The starting design is a 90-residue helical minibinder, modelled against a largely helical surface of its target, 4-carboxymuconolactone decarboxylase from Streptomyces.

Target sequence: MSTHPTTEPGSAPDRAGPGDHAGPAAGTGRSDRGSDQGSDWSADWSALTRDIVFDRIWSRPGLTTRERRLVTVALLAASGEEPAARFHLRAGLDEGIDADDFYELVAHTAVYAGWATGGRGIGWLRSVVAGSEVDR

Starting binder sequence: NPSFEEILNMPSEEKKKILHKYVEEAAERKKPAQEMDYALSQFSDAMKNPEMEKLYNKYRKYIRKGDKEKAIKALDKMIEIIEKYLKEQQ

A model of the two together, with the target as the first chain:
């Protein structure tokens, strides 16, 4: 007797780690309590983000900037990281990625990350596109 | 090569010199420096301040147009707003 379990795609992906999307927006003086070494933890995190994420990973030749934007937006949408996702959506649009391509990306991501998650991603895209049109 | 956060912690006169240099270089290549742009984006989104959002959109536009003077003007205003915001969070 064979059984045919129905398998649903759309397992939610793990949340992106803090190191992948470390944002300097939290700039605070809290790390200055350990500043007897003369280091500000928030400033150190920003320097690591520049040095590792943007200067090393994003500069590698194996994927194009376009490919890196698409993968990054898909992962951030799947993990619900709105501020980081909005940044990459804006940057991608500025770089010439069509808004329709981002729509297709988010819709595809929703199949595997959950339809409600995709709905929020569509909202973020719509908001970023509206902001860009006002700029014109 | 200091990061945007490291620059924000510098004395005001030194901070402006370094930020203006980075903005001029970005405008020459017509492409924002990614870490600095990421930081500005995060502040703009966190603050939910329409003036900051408009300045950030202008900054990105002027960088891509190669307009150094207008990009610097937008940046200077954004830095004033960010510094006020950070002081209020203390």
């Amino acid at each position: 007797m064979s059984t045919h379990p129905t398998t649903e795609p759309g397992s939610a992906p793990d949340r992106a780690g803090p190191g992948d999307h470390a944002g300097p927006a939290a700039g605070t003086g809290r790390s200055d309590r350990g500043s007897d070494q003369g280091s500000d933890w928030s400033a150190d995190w920003s320097a690591l983000t520049r040095d590792i994420v943007f200067d090393r990973i994003w500069s590698r030749p194996g994927l194009t900037t376009r490919e890196r934007r698409l993968v990054t937006v898909a992962l951030l949408a799947a993990s619900g990281e709105e501020p980081a996702a909005r940044f990459h959506l804006r940057a991608g649009l500025d770089e010439g990625i069509d808004a329709d391509d981002f729509y297709e990306l988010v819709a595809h991501t929703a199949v595997y990350a959950g339809w409600a998650t995709g709905g929020r991603g569509i909202g973020w895209l719509r908001s970023v596109v509206a902001g860009s049109e006002v700029d014109r | 090569n200091p990061s945007f956060e490291e620059i924000l912690n510098m004395p005001s006169e030194e901070k402006k010199k370094i930020l203006h240099k980075y903005v001029e270089e970005a405008a020459e290549r017509k492409k924002p420096a990614q870490e600095m742009d990421y930081a500005l984006s995060q502040f703009s989104d966190a603050m939910k301040n329409p003036e900051m959002e408009k300045l950030y959109n202008k900054y990105r536009k002027y960088i891509r147009k190669g307009d150094k003077e207008k990009a610097i003007k937008a940046l200077d205003k954004m830095i004033e707003i960010i510094e006020k915001y950070l002081k209020e969070q203390q």

The binder's third helix forms the centre of the interface, lying across the target's Phe54, Pro83, Ala84 and Phe87 and meeting its Arg50, Arg69, Arg86 and Arg90. The binder's N-terminus and first helix sit along the target's stretch from Asp40 to Arg50, while its fourth helix reaches the target's Arg90, Asp94 and Asp135.

All structures here are computed, and every verdict on binding is a prediction drawn from them, not a measurement. Each design is compared with its parent, the best design up to that point.

Problem: Would a design with D37H and F43E bind the target better or worse than the parent?

Solution: Worse, by prediction, so neither mutation is kept. In the binder's third helix, Asp37 rests against the target's Phe87, while Phe43 makes no lasting target contact. The new design has no reliable placement on the target. Histidine may fit poorly beside the ring, or a charge at 43 may disturb the binder's own packing.

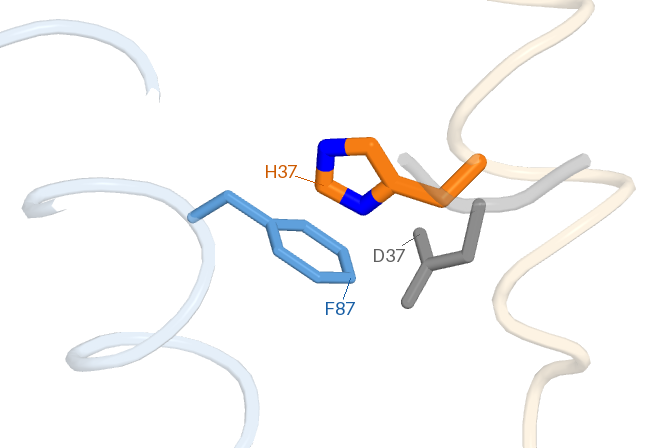
D37H beside the target's Phe87, overlaid on the parent's pose, with the old side chain gray, the new one orange and target residues blue. Each close-up shows one of several predicted models, with close polar atoms joined by dashes; only those that persist from model to model count as bonds in the text.

Problem: Does D37N strengthen binding to the target?

Solution: No, predicted binding stays about the same, and the parent stands. Asparagine resembles aspartate in size and still lies against the target's Phe87, suggesting that the charge at 37 is dispensable. The binder shifts, its Glu5 leaving the target's Ser46 and its Glu6 losing a salt bridge to the target's Arg50.

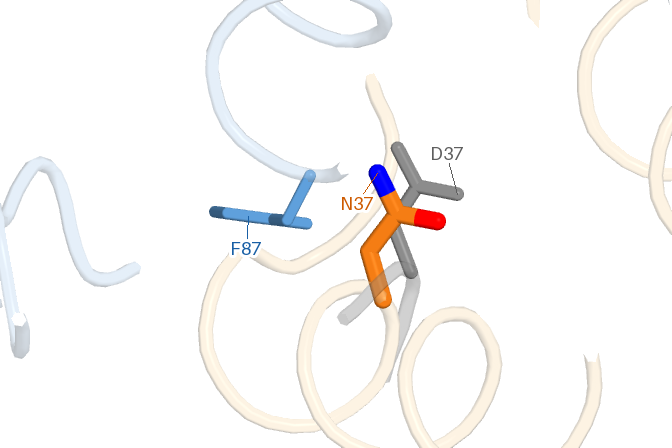
D37N next to the target's Phe87.

Problem: How would you characterise the binding outcome of D45N with R64L?

Solution: Binding is predicted to be impaired, and the pair is dropped. The parent's Asp45, on the third helix, forms salt bridges with the target's Arg86 and Arg90. Its Arg64, on the fourth, touches the target's Asp94 and hydrogen-bonds to that residue's backbone. Both mutations remove a charge that complements the target, which may explain why the model cannot place this design with confidence.

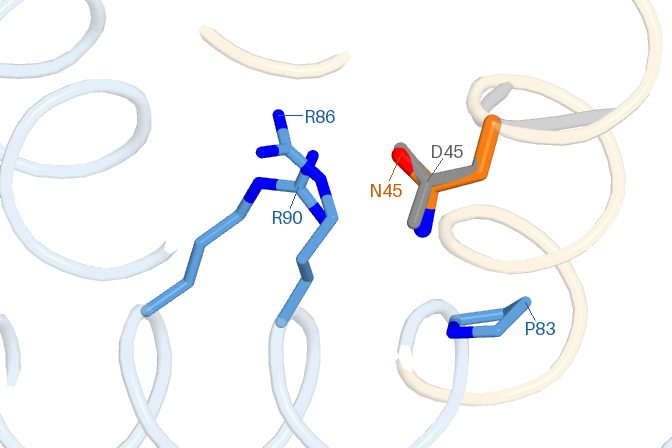
D45N overlaid on the parent's pose, with the target's Pro83, Arg86 and Arg90.

Problem: Would the design combining D37L and Y38F bind the target better or worse than the parent?

Solution: Worse than the parent, as computed. The binder's Tyr38 nestles among the target's Phe54, Ala84 and Phe87, with its neighbour Asp37 also on Phe87. Greasier side chains might seem to suit this patch, yet no dependable pose emerges. Either leucine's bulk or the missing tyrosine hydroxyl could be responsible, and both mutations are discarded.

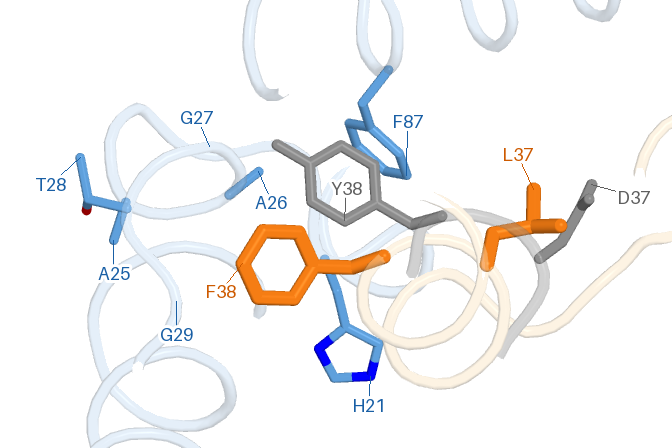
Y38F and D37L, with target residues including His21, Ala25, Ala26 and Phe87.

Problem: Does D37V alone tighten the binder's hold?

Solution: No, predicted binding gets weaker, so Asp37 stays. Aspartate lies against the target's Phe87, whereas valine leaves the binder's position uncertain. Valine branches close to the backbone and has no polar group. Since asparagine is tolerated, this site may prefer a small polar side chain despite its aromatic partner.

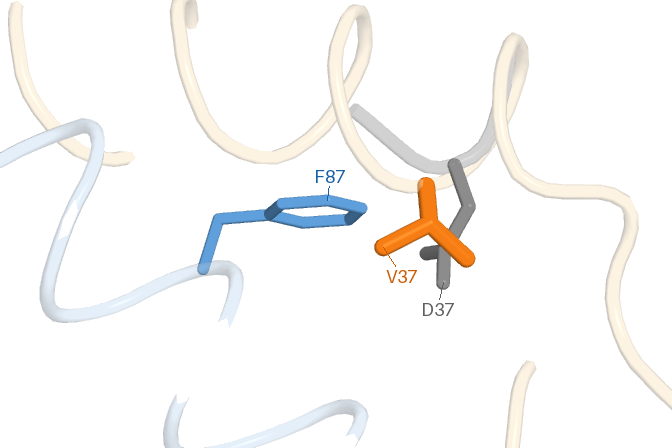
D37V overlaid on the parent's pose, beside the target's Phe87.

Problem: What happens to binding with A39F and S41W?

Solution: It is impaired in the model, and the parent remains. On the third helix, Ser41 touches the target's Phe87 and hydrogen-bonds to its Arg90, while Ala39 has no consistent target partner. Tryptophan removes the serine hydroxyl, and both mutations add large rings. Crowding is a plausible reason why the design finds no settled pose.

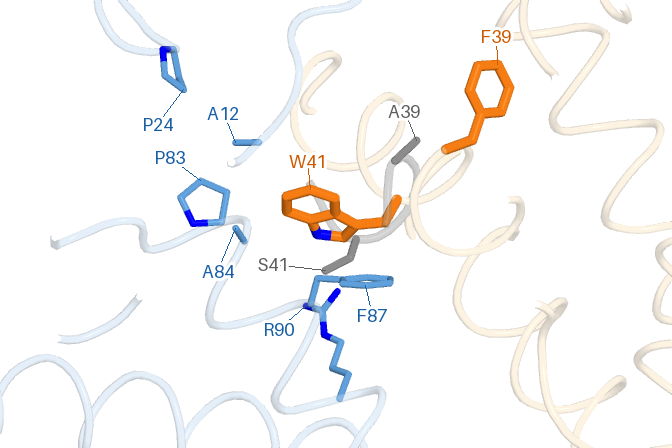
S41W and A39F, with target residues including Pro83, Ala84, Phe87 and Arg90.

Problem: Would a design carrying Y38W and N57H bind better or worse than the parent?

Solution: It is expected to bind worse and is set aside. The parent's Tyr38 occupies the target's hydrophobic patch, and its Asn57, on the fourth helix, touches the target's Asp135. Tryptophan may be too large for the tyrosine's place, but with no trustworthy pose and a second mutation present, the cause stays open.

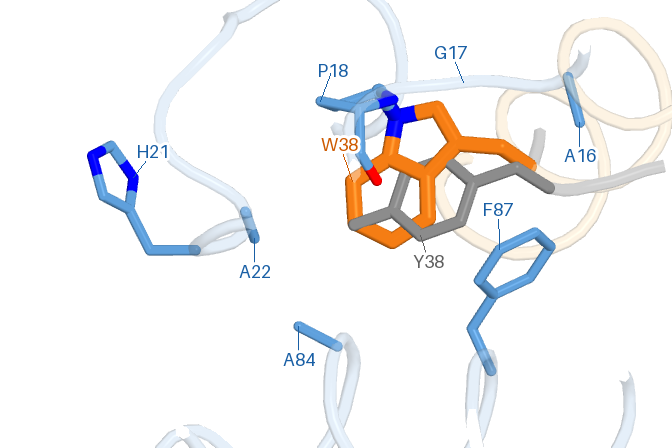
Y38W, with target residues including Pro18, His21, Ala84 and Phe87.

Problem: Does Q42W strengthen binding?

Solution: No, modelled binding weakens, and the mutation is dropped. Gln42, on the binder's third helix, leans on the target's Pro83 and hydrogen-bonds to its backbone. Aromatic rings often stack well on proline, but this design cannot be placed reliably. The rigid indole probably needs more room than the site offers.

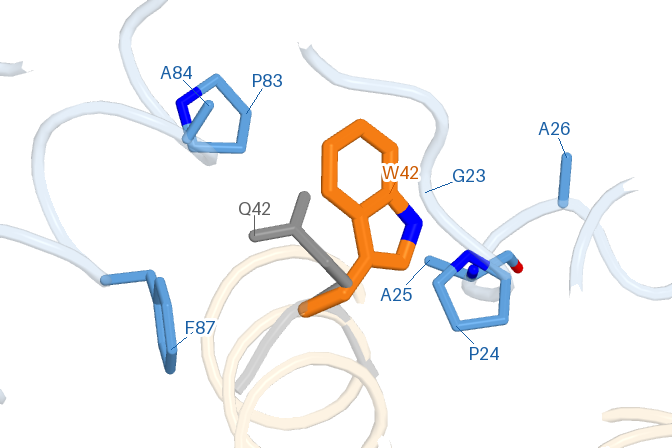
Q42W overlaid on the parent's pose, with target residues including Pro24, Pro83, Ala84 and Phe87.

Problem: How would you describe the effect of Q34N with S41D?

Solution: The prediction is impaired binding, so neither is retained. The binder's Gln34 lies on the target's Phe54 and hydrogen-bonds to its Arg69, a reach that the shorter asparagine may not manage. Aspartate at 41 could in principle pair with the target's Arg90, but it also brings charge close to the target's Phe87. The pose is too uncertain to test either idea.

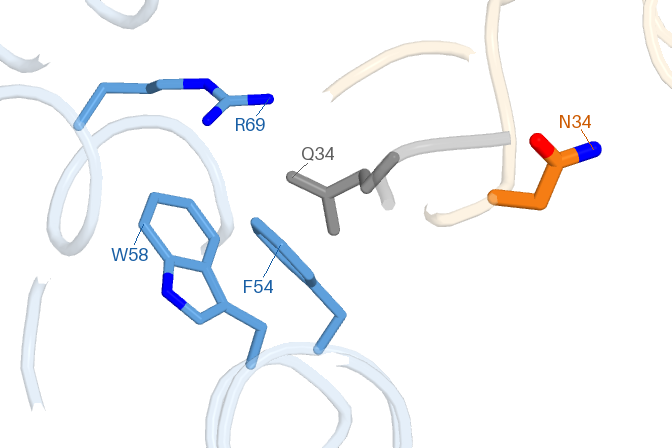
Q34N overlaid on the parent's pose, with the target's Phe54, Trp58 and Arg69.

Problem: Would E5Y together with A46E give better or worse binding than the parent?

Solution: Better, by prediction, and this design becomes the parent. In the first helix, Glu5 hydrogen-bonds to the target's Ser42 and touches its Ser42, Ala43 and Ser46. In a shifted pose, Tyr5 gives up the hydrogen bond but covers the same residues, perhaps more fully with its ring. Position 46 of the binder, on the third helix, has no stable target contact before or after, though an acid may suit this arginine-rich surface. Neither mutation can be credited alone.

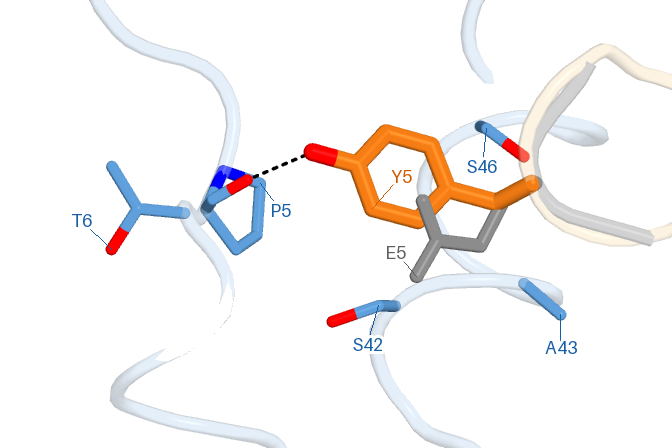
E5Y, with the old binder overlaid on the new pose and target residues including Ser42, Ala43 and Ser46.

Problem: Do N1R and N57D strengthen binding?

Solution: No, computed binding is about the same, and the parent is kept. The binder's first residue hydrogen-bonds to the target's Arg50 through the backbone, a bond that survives the swap. Its Asn57 bonds to the backbone of the target's Gly131 and touches Asp135, whereas Asp57 only grazes Gly131 as the pose shifts. Those contacts may matter little, unless the two mutations offset each other.

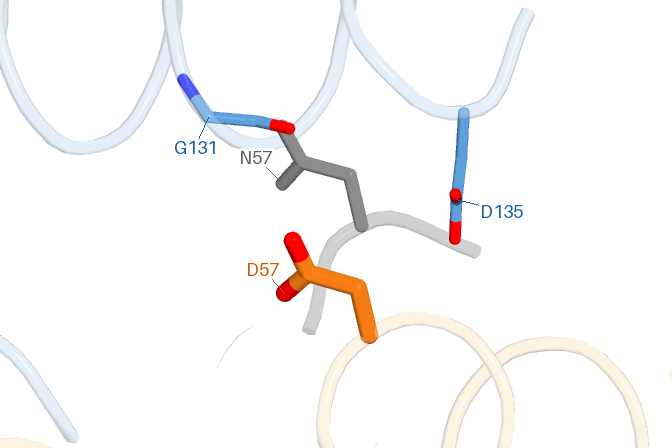
N57D with the target's Gly131 and Asp135.

Problem: Where do Q34K and Q42T together leave binding?

Solution: Severely impaired, according to the prediction, and both are rejected. Lysine puts a positive charge where the binder's Gln34 bonds to the target's Arg69, which could cause repulsion. Threonine is shorter than Gln42 and may cover the target's Pro83 less well. The design has no convincing pose, and the loss cannot be divided between the mutations.

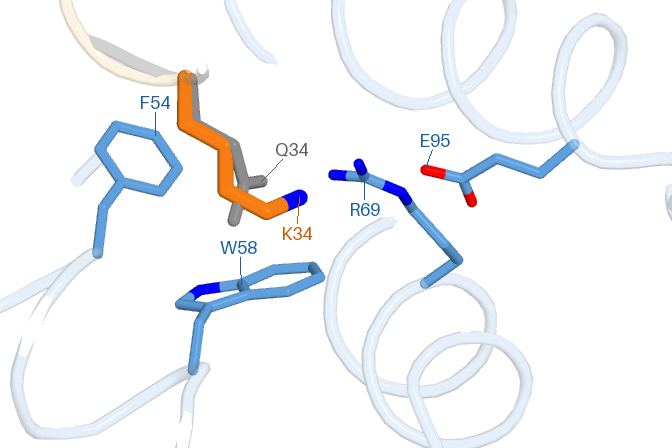
Q34K overlaid on the parent's pose, with the target's Phe54, Trp58, Arg69 and Glu95.

Problem: Would the A33D design bind better or worse than the parent?

Solution: Far better in the model, making it the new parent. Ala33, in the loop just before the third helix, has no regular target contact, but Asp33 forms a salt bridge with the target's Arg50. The pose shifts, and the binder's Glu35 now pairs with that arginine too. Gathering acids around Arg50 appears to outweigh the losses: the backbone bond of the binder's Asn1 to it, and the contacts of the binder's Ser3 and Asn57 with the target's Ala47 and Asp135, respectively.

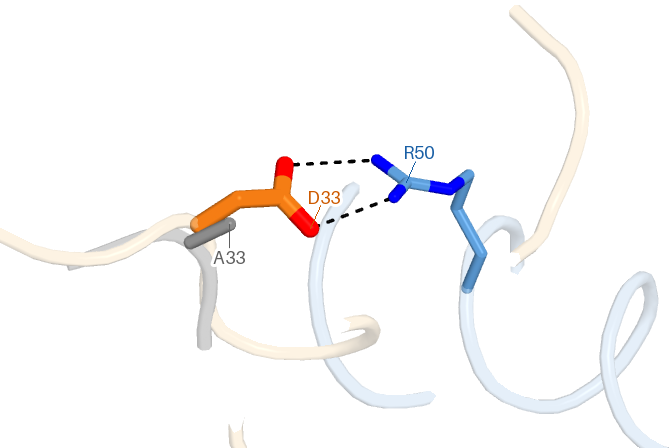
A33D with the target's Arg50.

Problem: Does P2D strengthen binding to the target?

Solution: No, binding is predicted to weaken, so Pro2 stays. In the binder's N-terminal loop, both proline and aspartate make a backbone hydrogen bond to the target's Arg50, although the pose moves. The contacts do not explain the loss. Proline's rigidity may help hold the loop in shape.

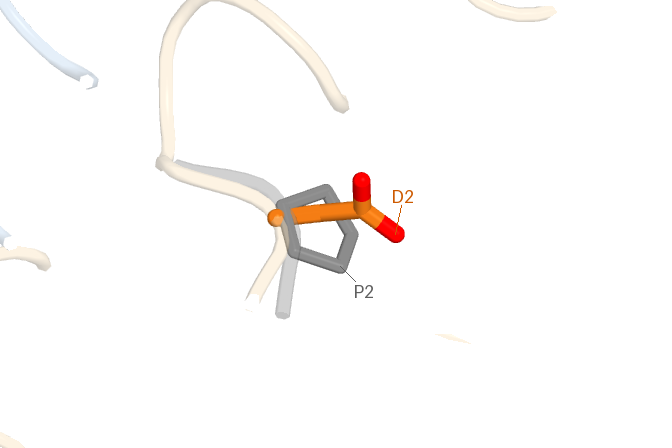
P2D, with no target residue near enough to be drawn.

Problem: How would you characterise binding after D37N and Q42I?

Solution: Predicted binding improves, and both mutations are carried forward. Asn37 keeps the contact with the target's Phe87. Ile42 loses glutamine's hydrogen bond but still rests on the target's Pro83, and in the shifted pose the binder's Asp45 also presses against the target's Arg86. Since D37N alone changes little, hydrophobic packing between isoleucine and the proline ring is the likelier source of the gain, though that comparison comes from an earlier parent.

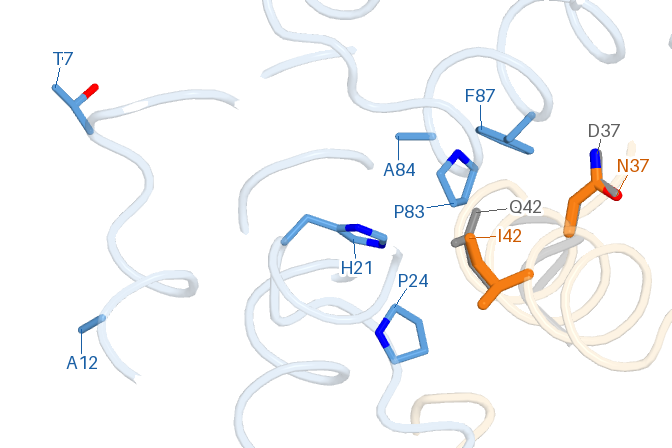
Q42I and D37N, with target residues including Pro24, Pro83, Ala84 and Phe87.

Problem: Would a design with P2V and S3T bind better or worse than the parent?

Solution: Far worse, as computed, and neither is kept. Pro2's backbone bond to the target's Arg50 gives way to a glancing touch from Val2. Thr3 lies against the target's Ser46 and Ala47 but lacks Ser3's hydrogen bond to Ser46. As the binder shifts, its Arg60 settles against the target's Arg90 and Asp94, while its Tyr38 leaves the target's Phe54. A change in this loop thus seems able to disturb the centre of the interface.

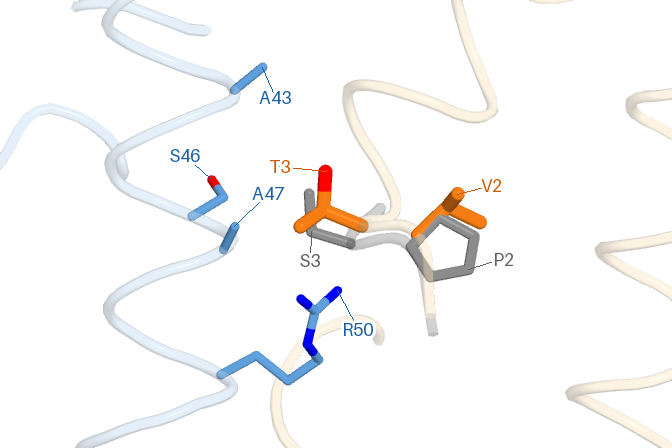
S3T and P2V with the target's Ala43, Ser46, Ala47 and Arg50.

The best design overall carries E5Y, A33D, D37N, Q42I and A46E. Its interface is modelled with confidence, and it is predicted to bind far better than the starting design.

Final binder sequence: NPSFYEILNMPSEEKKKILHKYVEEAAERKKPDQEMNYALSIFSDEMKNPEMEKLYNKYRKYIRKGDKEKAIKALDKMIEIIEKYLKEQQ

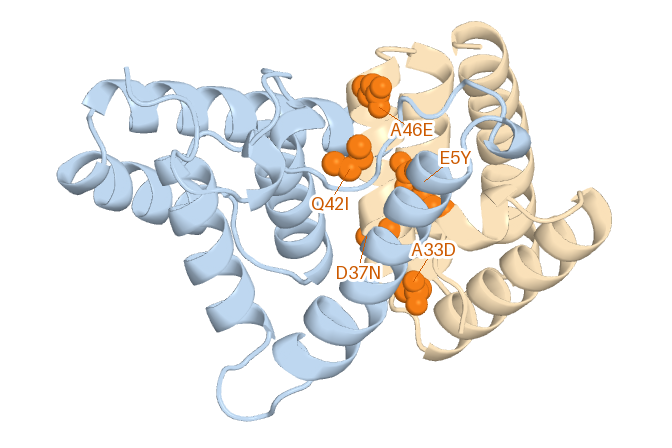
The whole final complex, with the target pale blue, the binder pale orange and the side chains that differ from the start as orange spheres.

Against this target, the predictions favor a closely fitted third helix with acids at either end. The binder's Asp33 and Glu35 pair with the target's Arg50, with Asp33 giving the clearest gain, and its Asp45 pairs with the target's Arg86 and Arg90. Between them, the favored binder residues are glutamine at 34 to reach the target's Arg69, aspartate or asparagine at 37, tyrosine at 38 on the aromatic patch, a small serine at 41, and a compact hydrophobic isoleucine at 42 on the target's Pro83.

At the edges, the predictions favor keeping the binder's Pro2 and Ser3, along with Arg60 and Arg64 facing the target's Asp94. The binder's Tyr5 and Glu46, which end up touching the target's Pro24 and Ala26 respectively, are supported only as a pair. The models disfavor valine at 37, tryptophan at 42 and replacing Pro2. With less certainty, because the mutations come in pairs, they also advise against adding other large rings to the third helix, removing charges that complement the target, or placing a positive charge opposite its Arg69.